# Nanobody designs against a Fic family protein

The target is a Fic family protein from Prosthecobacter sp., possibly a single domain of it.

Target sequence: MAATDQVGDQVSDQVKALLKCLAKQPLTALACMKKLGLAHRPTFRKNYLQPALDAGLIERTLPDKPNSSLQKYRHSAKP

Starting nanobody, numbered sequentially rather than by an antibody scheme: EVQLQESGGGLVQAGGSLRLSCAASGSLSSIFLMGWYRQAPGKQREVVAVILDDGSTAYVDSVKGRFTISRDNAKNTVYLQMNSLKPEDTAVYYCNVQPKRNLALEEWGKGTLVTVSS

All structures and binding effects here are computed, not measured, and may be mistaken.

## Design 1: Ala104→Gly

Ala104→Gly, in the nanobody's CDR3, is predicted to boost binding. Neither alanine nor glycine makes a lasting contact with the target, so the interface offers no direct explanation. Glycine allows backbone angles that alanine disfavors and may help the loop settle, but that is an inference. The change is kept, and this design becomes the parent.

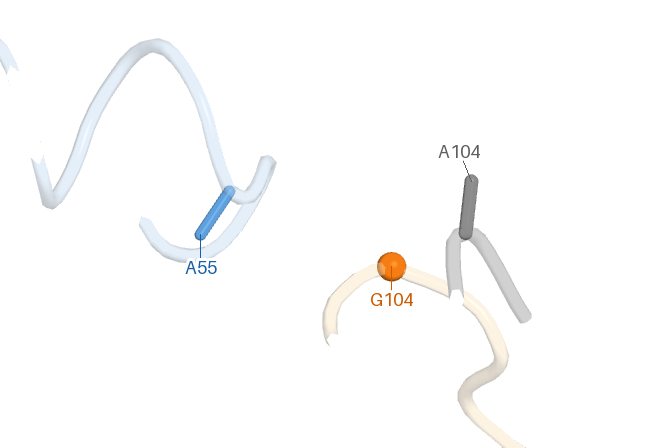
Ala104→Gly near target Ala55, with the old side chain in gray, the new one in orange and target residues in blue. Only one of the repeated predictions is pictured each time, with dashes for its possible hydrogen bonds; the discussion ignores those that don't recur across predictions.

## Design 2: Phe32→Tyr

Phe32→Tyr, in CDR1, comes out far behind the parent in the prediction. The phenylalanine lies against target Val11, Lys16, Leu19 and Leu57, a patch that is largely hydrocarbon if we include the stem of the lysine. With tyrosine, the complex cannot be modelled reliably, so there are no new contacts to inspect. The added hydroxyl needs both room and a hydrogen-bond partner, and this patch may offer neither. Phe32 stays.

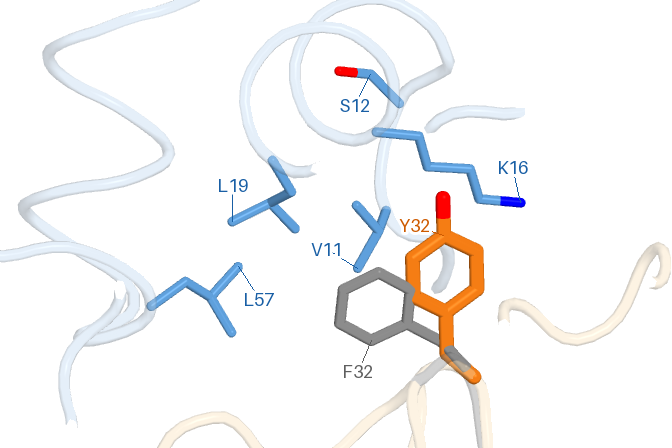
Phe32→Tyr laid onto the parent's pose, with target Val11, Ser12, Lys16, Leu19 and Leu57.

## Design 3: Leu52→Lys

With Leu52→Lys in CDR2, predicted binding is sharply reduced. The parent's leucine rests against target Lys16 and Lys20, which are one helical turn apart, and the variant yields no trustworthy binding pose. Lysines can make good packing partners because their charges sit at the ends of long nonpolar stems. Leucine probably exploits those stems, whereas another lysine would bring positive charge to an already positive surface. The parent keeps Leu52.

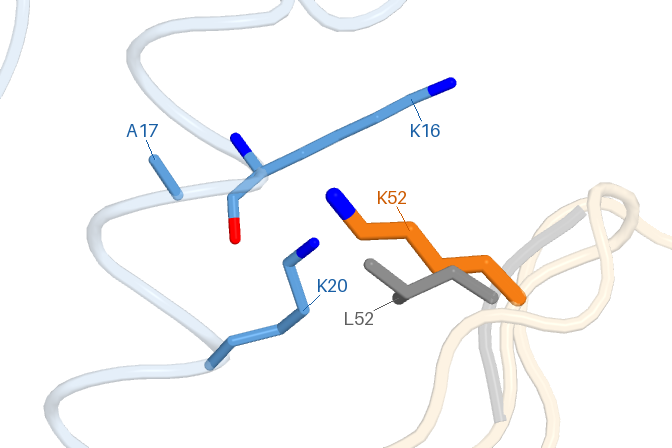
Leu52→Lys superimposed on the parent's pose, with target Lys16, Ala17 and Lys20.

## Design 4: Gln98→Arg

Gln98→Arg, in CDR3, comes out ahead in the prediction. Glutamine sits against target Leu57. Arginine preserves that packing and adds a hydrogen bond to the backbone of target Gly56 in the same loop. This suits its chemistry, with a long stem to lie along the leucine and a tip that donates hydrogen bonds.

Elsewhere, nanobody Asp54 gains a salt bridge to target Lys16, and nanobody Leu103 comes into contact with target Leu57, so the benefit may extend beyond the arginine itself. Arg98 joins Gly104 in the new parent.

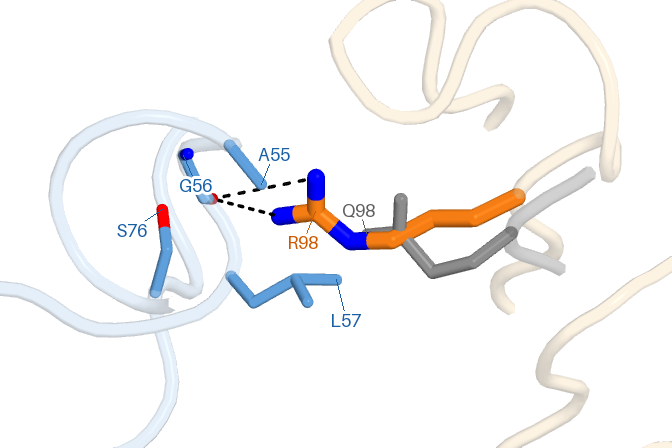
Gln98→Arg beside target Ala55, Gly56, Leu57 and Ser76.

## Design 5: Tyr59→Leu

Tyr59→Leu, at the end of CDR2, leaves predicted binding essentially unchanged. Both side chains only graze target Ala23 and Lys24, so the aromatic ring seems to contribute little directly. The neighboring nanobody residue, Val60, loses a main-chain hydrogen bond to the backbone of target Ala23, without an evident net cost. The change is not adopted.

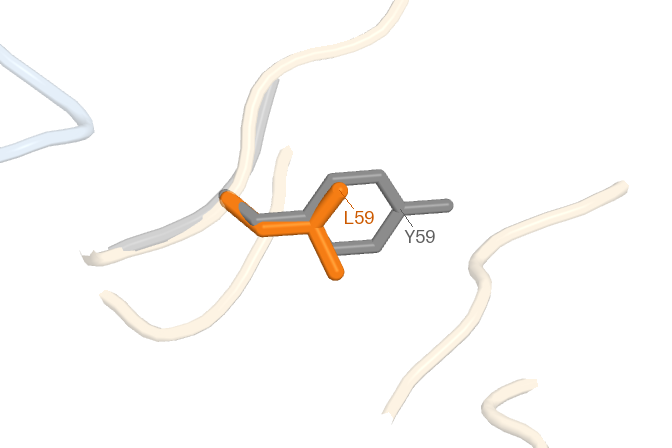
Tyr59→Leu, with no target residue close enough to be drawn.

## Design 6: Arg101→Gly

Predicted binding is improved by Arg101→Gly in CDR3. The arginine merely brushes target Val7, and the glycine is just as loosely associated with target Gly8. The new interaction lies farther along the loop, where nanobody Glu106 forms a hydrogen bond to target Ser76.

Removing a long side chain that does little at the interface may let CDR3 sit more comfortably, and shedding positive charge may also help against a lysine-rich target. This design cannot distinguish those explanations. The parent now carries Arg98, Gly101 and Gly104.

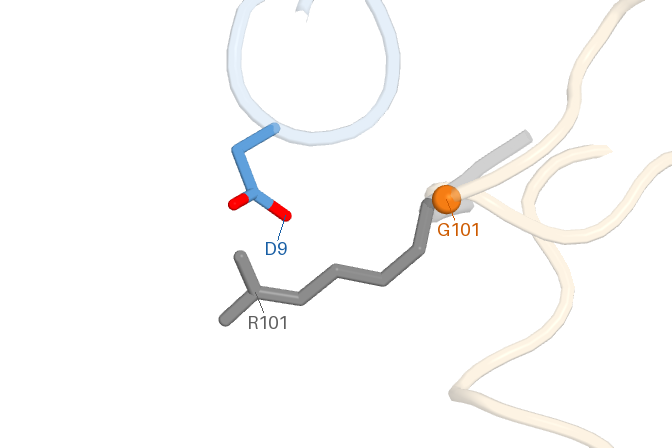
Arg101→Gly near target Asp9.

## Design 7: Tyr59→Leu

Tyr59→Leu, now made in the parent containing Gly101, is predicted to diminish binding. As before, either residue makes only glancing contact with target Ala23 and Lys24. Nanobody Lys64 moves away from target Lys24, which ought to ease repulsion, but the bond between nanobody Glu106 and target Ser76 disappears.

That bond arrived with the current parent, which might explain why the same change was neutral earlier. The local contacts do not account for the difference. Tyr59 is retained.

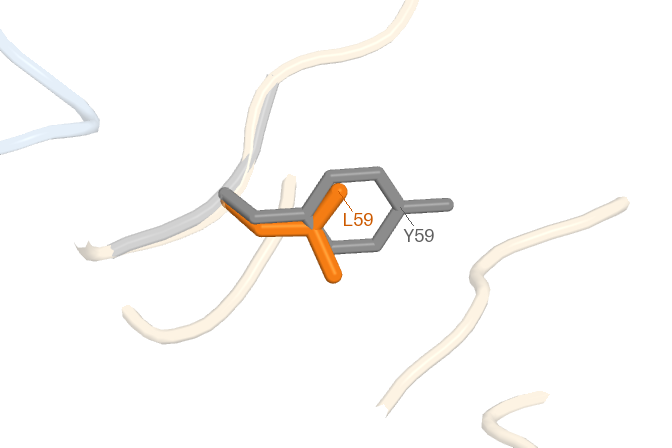
Tyr59→Leu in the Gly101 background, with no target residue near enough to show.

## Design 8: Arg98→Ile

Arg98→Ile, in CDR3, greatly reduces predicted binding. Isoleucine still touches target Leu57, but its side chain cannot hydrogen-bond to the backbone of target Gly56. Nanobody Leu103 also loses target Ala55, and the Glu106 bond to target Ser76 goes. A new contact between nanobody Trp108 and target Lys78 does not compensate.

Glutamine, arginine and isoleucine all reach target Leu57, while only arginine bonds to Gly56. I read that bond as the likely reason for its advantage. Arg98 stays.

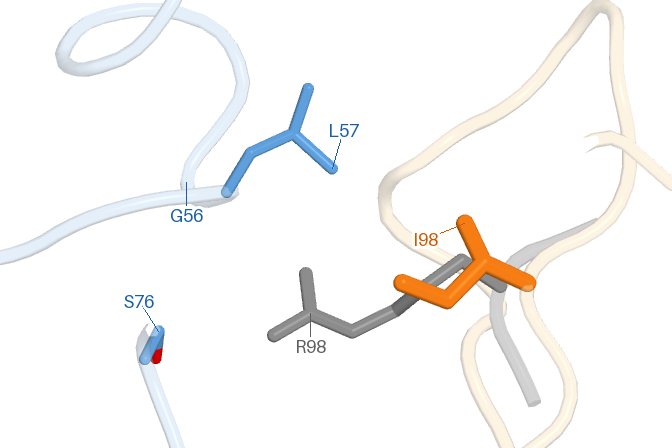
Arg98→Ile with target Gly56, Leu57 and Ser76.

## Design 9: Asp53→Gly

The design carrying Asp53→Gly in CDR2 comes out behind in the prediction. Aspartate forms a salt bridge with target Lys16, and glycine makes no persistent contact in its place. In CDR3, Leu103 also lets go of target Ala55, and Glu106 of target Ser76. The simplest reading is that the negative charge helps position the nanobody against the lysine-bearing helix, even with Asp54 next door. The aspartate is kept.

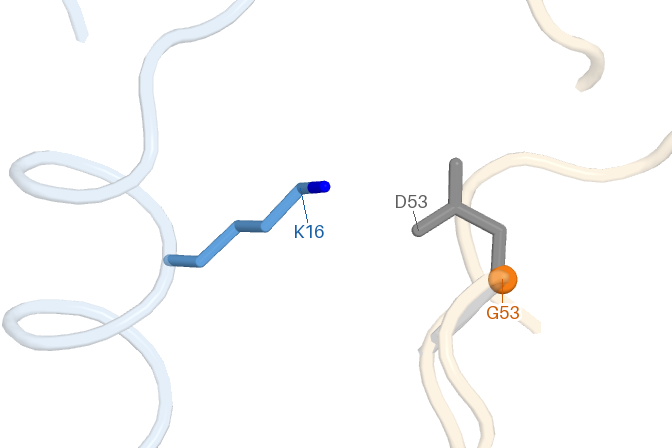
Asp53→Gly beside target Lys16.

## Design 10: Leu103→Phe

Leu103→Phe, in CDR3, is predicted to diminish binding substantially. Leucine nestles against target Val11, Ala55 and Leu57. Phenylalanine keeps Val11 and Leu57 but loses Ala55. The salt bridge from nanobody Asp54 to target Lys16 and the bond from Glu106 to target Ser76 both vanish, while nanobody Arg45 picks up target Pro79.

Such scattered differences suggest that the larger, flat ring shifts how the nanobody sits. Being hydrophobic is apparently not sufficient here, and Leu103 remains.

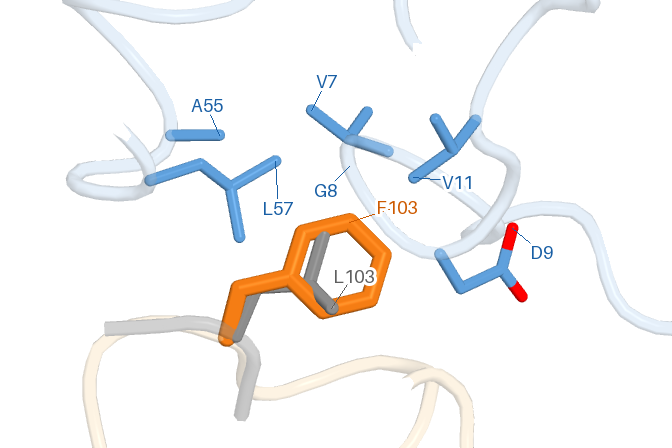
Leu103→Phe among target Val7, Gly8, Asp9, Val11, Ala55 and Leu57.

## Design 11: Ser56→Asn

Ser56→Asn, in CDR2, falls well behind the parent in the prediction. Serine both lies against target Lys20 and forms a hydrogen bond with it. Asparagine keeps the packing but loses the bond. Nanobody Leu103 also separates from target Leu57, and Glu106 from target Ser76.

An amide can accept a hydrogen bond from lysine, so the difficulty is probably geometric, with the longer side chain putting its oxygen in a less useful place. The parent keeps serine.

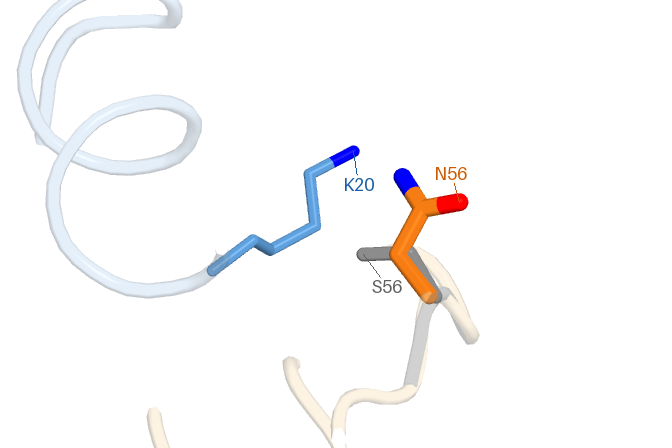
Ser56→Asn next to target Lys20.

## Design 12: Leu52→Met

With Leu52→Met in CDR2, predicted binding is reduced. Methionine contacts target Lys16 and Lys20 just as leucine does, but nearby nanobody Ser56 no longer packs against Lys20, and the Glu106 bond to target Ser76 is lost.

The penalty is milder than with lysine, consistent with a preference for an uncharged, nonpolar residue. Leucine's branched, less flexible shape may be better at organizing this part of the interface, and it stays.

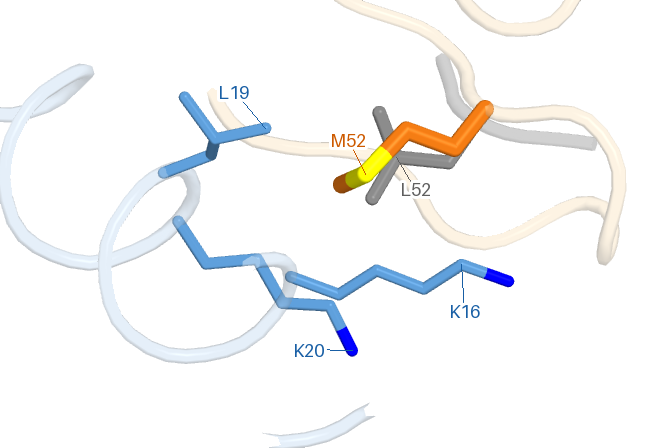
Leu52→Met with target Lys16, Leu19 and Lys20.

## Design 13: Ser56→Thr

Ser56→Thr, in CDR2, is predicted to diminish binding. Threonine retains a hydroxyl, yet it loses serine's hydrogen bond to target Lys20 and now only skims that residue. Its extra methyl group may restrict how the hydroxyl can turn toward the lysine.

The cost is smaller than with asparagine, perhaps because the other contacts survive. Both replacements lose the same bond, which suggests that serine's small size matters along with its polarity. Ser56 is retained.

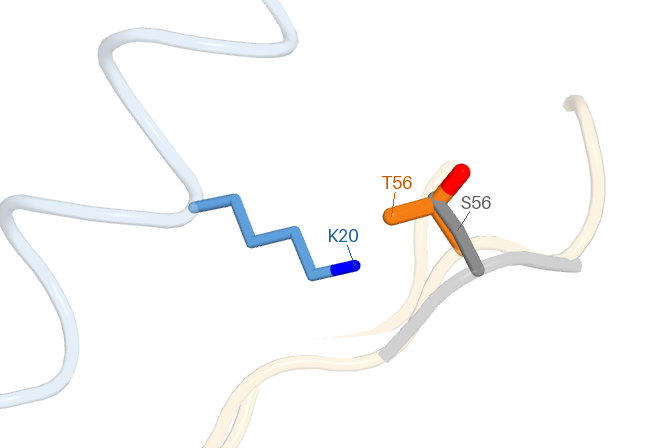
Ser56→Thr beside target Lys20.

## Design 14: Leu103→Gln

Predicted binding drops steeply with Leu103→Gln in CDR3. Leucine's packing against target Val11, Ala55 and Leu57 is gone, and glutamine finds no stable partner. The losses spread to nanobody Val50 against target His75, Asp54 against target Lys16, and Glu106 against target Ser76. Nanobody Arg45 gains target Pro79, as it did with phenylalanine.

A polar amide has little reason to leave water for this nonpolar patch, and without the leucine the whole pose appears to shift. The change is discarded.

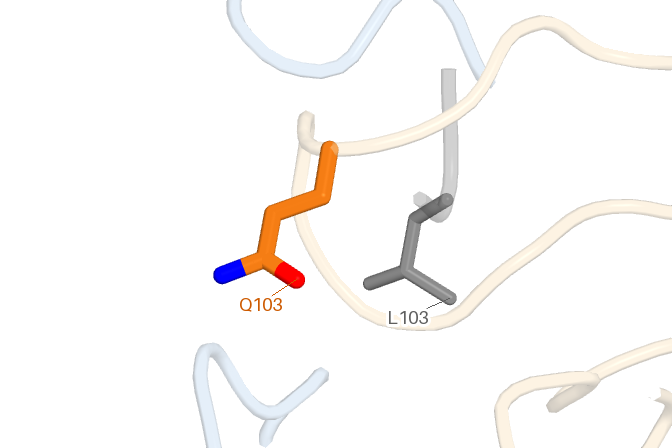
Leu103→Gln with the parent laid onto the new pose and no target residue close enough to be drawn.

## Design 15: Asp53→Ile

Asp53→Ile, in CDR2, puts the design far behind in the prediction. The salt bridge to target Lys16 gives way to a marginal contact, and nanobody Glu106 again loses target Ser76. That distant bond disappears with many unrelated changes, so it may be more a sensitive sign of the pose than a cause of each setback.

Glycine and isoleucine both remove the charge, but isoleucine costs more, possibly because it also places a bulky, branched hydrocarbon in a polar setting. Asp53 stays.

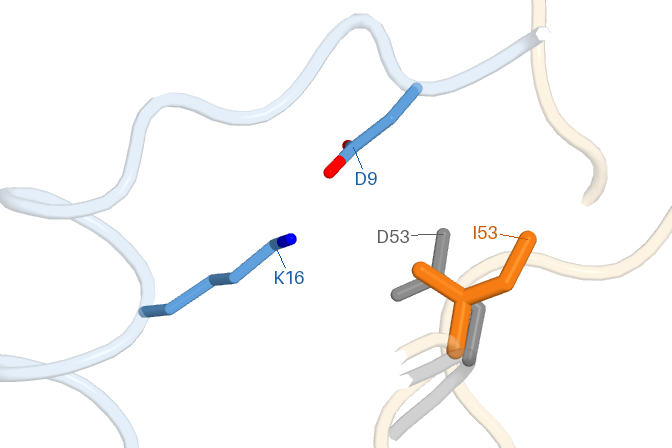
Asp53→Ile with target Asp9 and Lys16.

## Design 16: Leu52→Tyr

Leu52→Tyr, in CDR2, is predicted to weaken binding severely. Where leucine fits against target Lys16 and Lys20, tyrosine gives no dependable model of the complex, so any structural explanation is tentative. Its rigid ring and hydroxyl may be too much for the available space. Together with lysine and methionine, this points to a site that prefers a compact aliphatic side chain. The parent is unchanged.

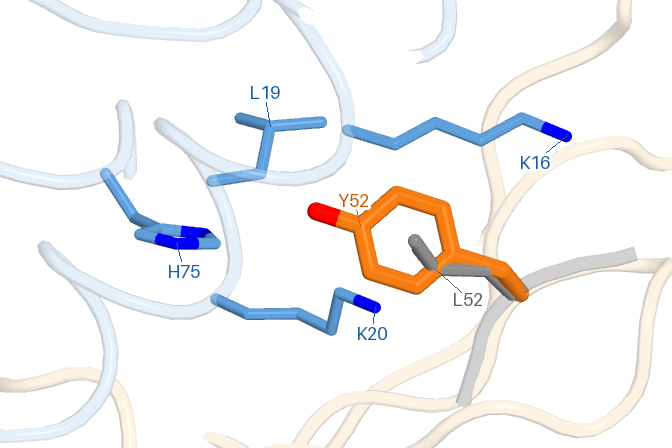
Leu52→Tyr placed on the parent's pose, with target Lys16, Leu19, Lys20 and His75.

## Design 17: Leu103→Val

Leu103→Val, in CDR3, comes out behind in the prediction. The shorter valine still touches target Ala55 but no longer reaches Val11 or Leu57, and nanobody Asp54 loses its salt bridge to target Lys16.

Valine costs less than phenylalanine or glutamine, plausibly because it stays nonpolar without crowding the site. Only leucine, of the residues tried, spans the whole patch, and it is kept.

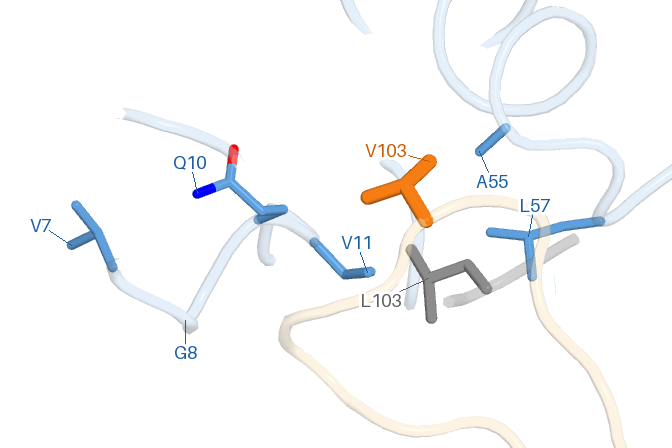
Leu103→Val among target Val7, Gly8, Gln10, Val11, Ala55 and Leu57.

## The resulting nanobody

The best overall is Design 6, which combines Gln98→Arg, Arg101→Gly and Ala104→Gly, all in CDR3. Its predicted binding is greatly improved over the starting nanobody, and its interface is modelled with confidence.

Final sequence: EVQLQESGGGLVQAGGSLRLSCAASGSLSSIFLMGWYRQAPGKQREVVAVILDDGSTAYVDSVKGRFTISRDNAKNTVYLQMNSLKPEDTAVYYCNVRPKGNLGLEEWGKGTLVTVSS

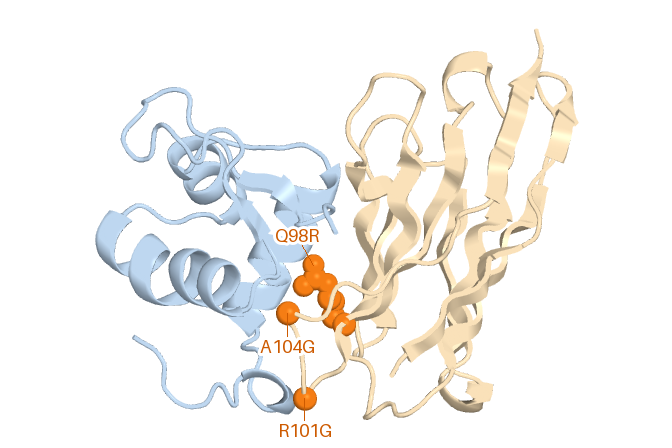
The whole final complex, with the target in pale blue, the nanobody in pale orange and the side chains that differ from the start as orange spheres.

## What the predictions favor against this target

The predictions favor closely fitting hydrophobic residues on the surface around target Val11, Leu19, Ala55 and Leu57, supplied by nanobody Phe32 and Leu103. Beside them, nanobody position 98 does best with arginine, which lies along target Leu57 and bonds to the backbone of Gly56. At nanobody positions 101 and 104, where the original side chains hardly engage the target, glycine is preferred.

The helix bearing target Lys16 and Lys20 calls for both packing and polar partners. Nanobody Leu52 rests against the lysines, Asp53 and Asp54 offer negative charge to Lys16, and the small Ser56 hydrogen-bonds to Lys20.

The nanobody framework extends the modelled interface, with Gln44 bonding to target Arg74, Val47 against target Ala23 and His75, Asp61 against target Lys24, and Tyr37, Arg45 and Trp108 around target Ala77. These positions were not varied, so their preferences remain untested.

The changes to avoid are positive charge or an aromatic ring at nanobody position 52, loss of the acid at 53, a purely nonpolar side chain at 98, and a polar, larger or shorter one at 103. Even conservative swaps such as Phe32→Tyr, Leu52→Met and Ser56→Thr reduce predicted binding, so this surface appears to select for shape as well as chemistry.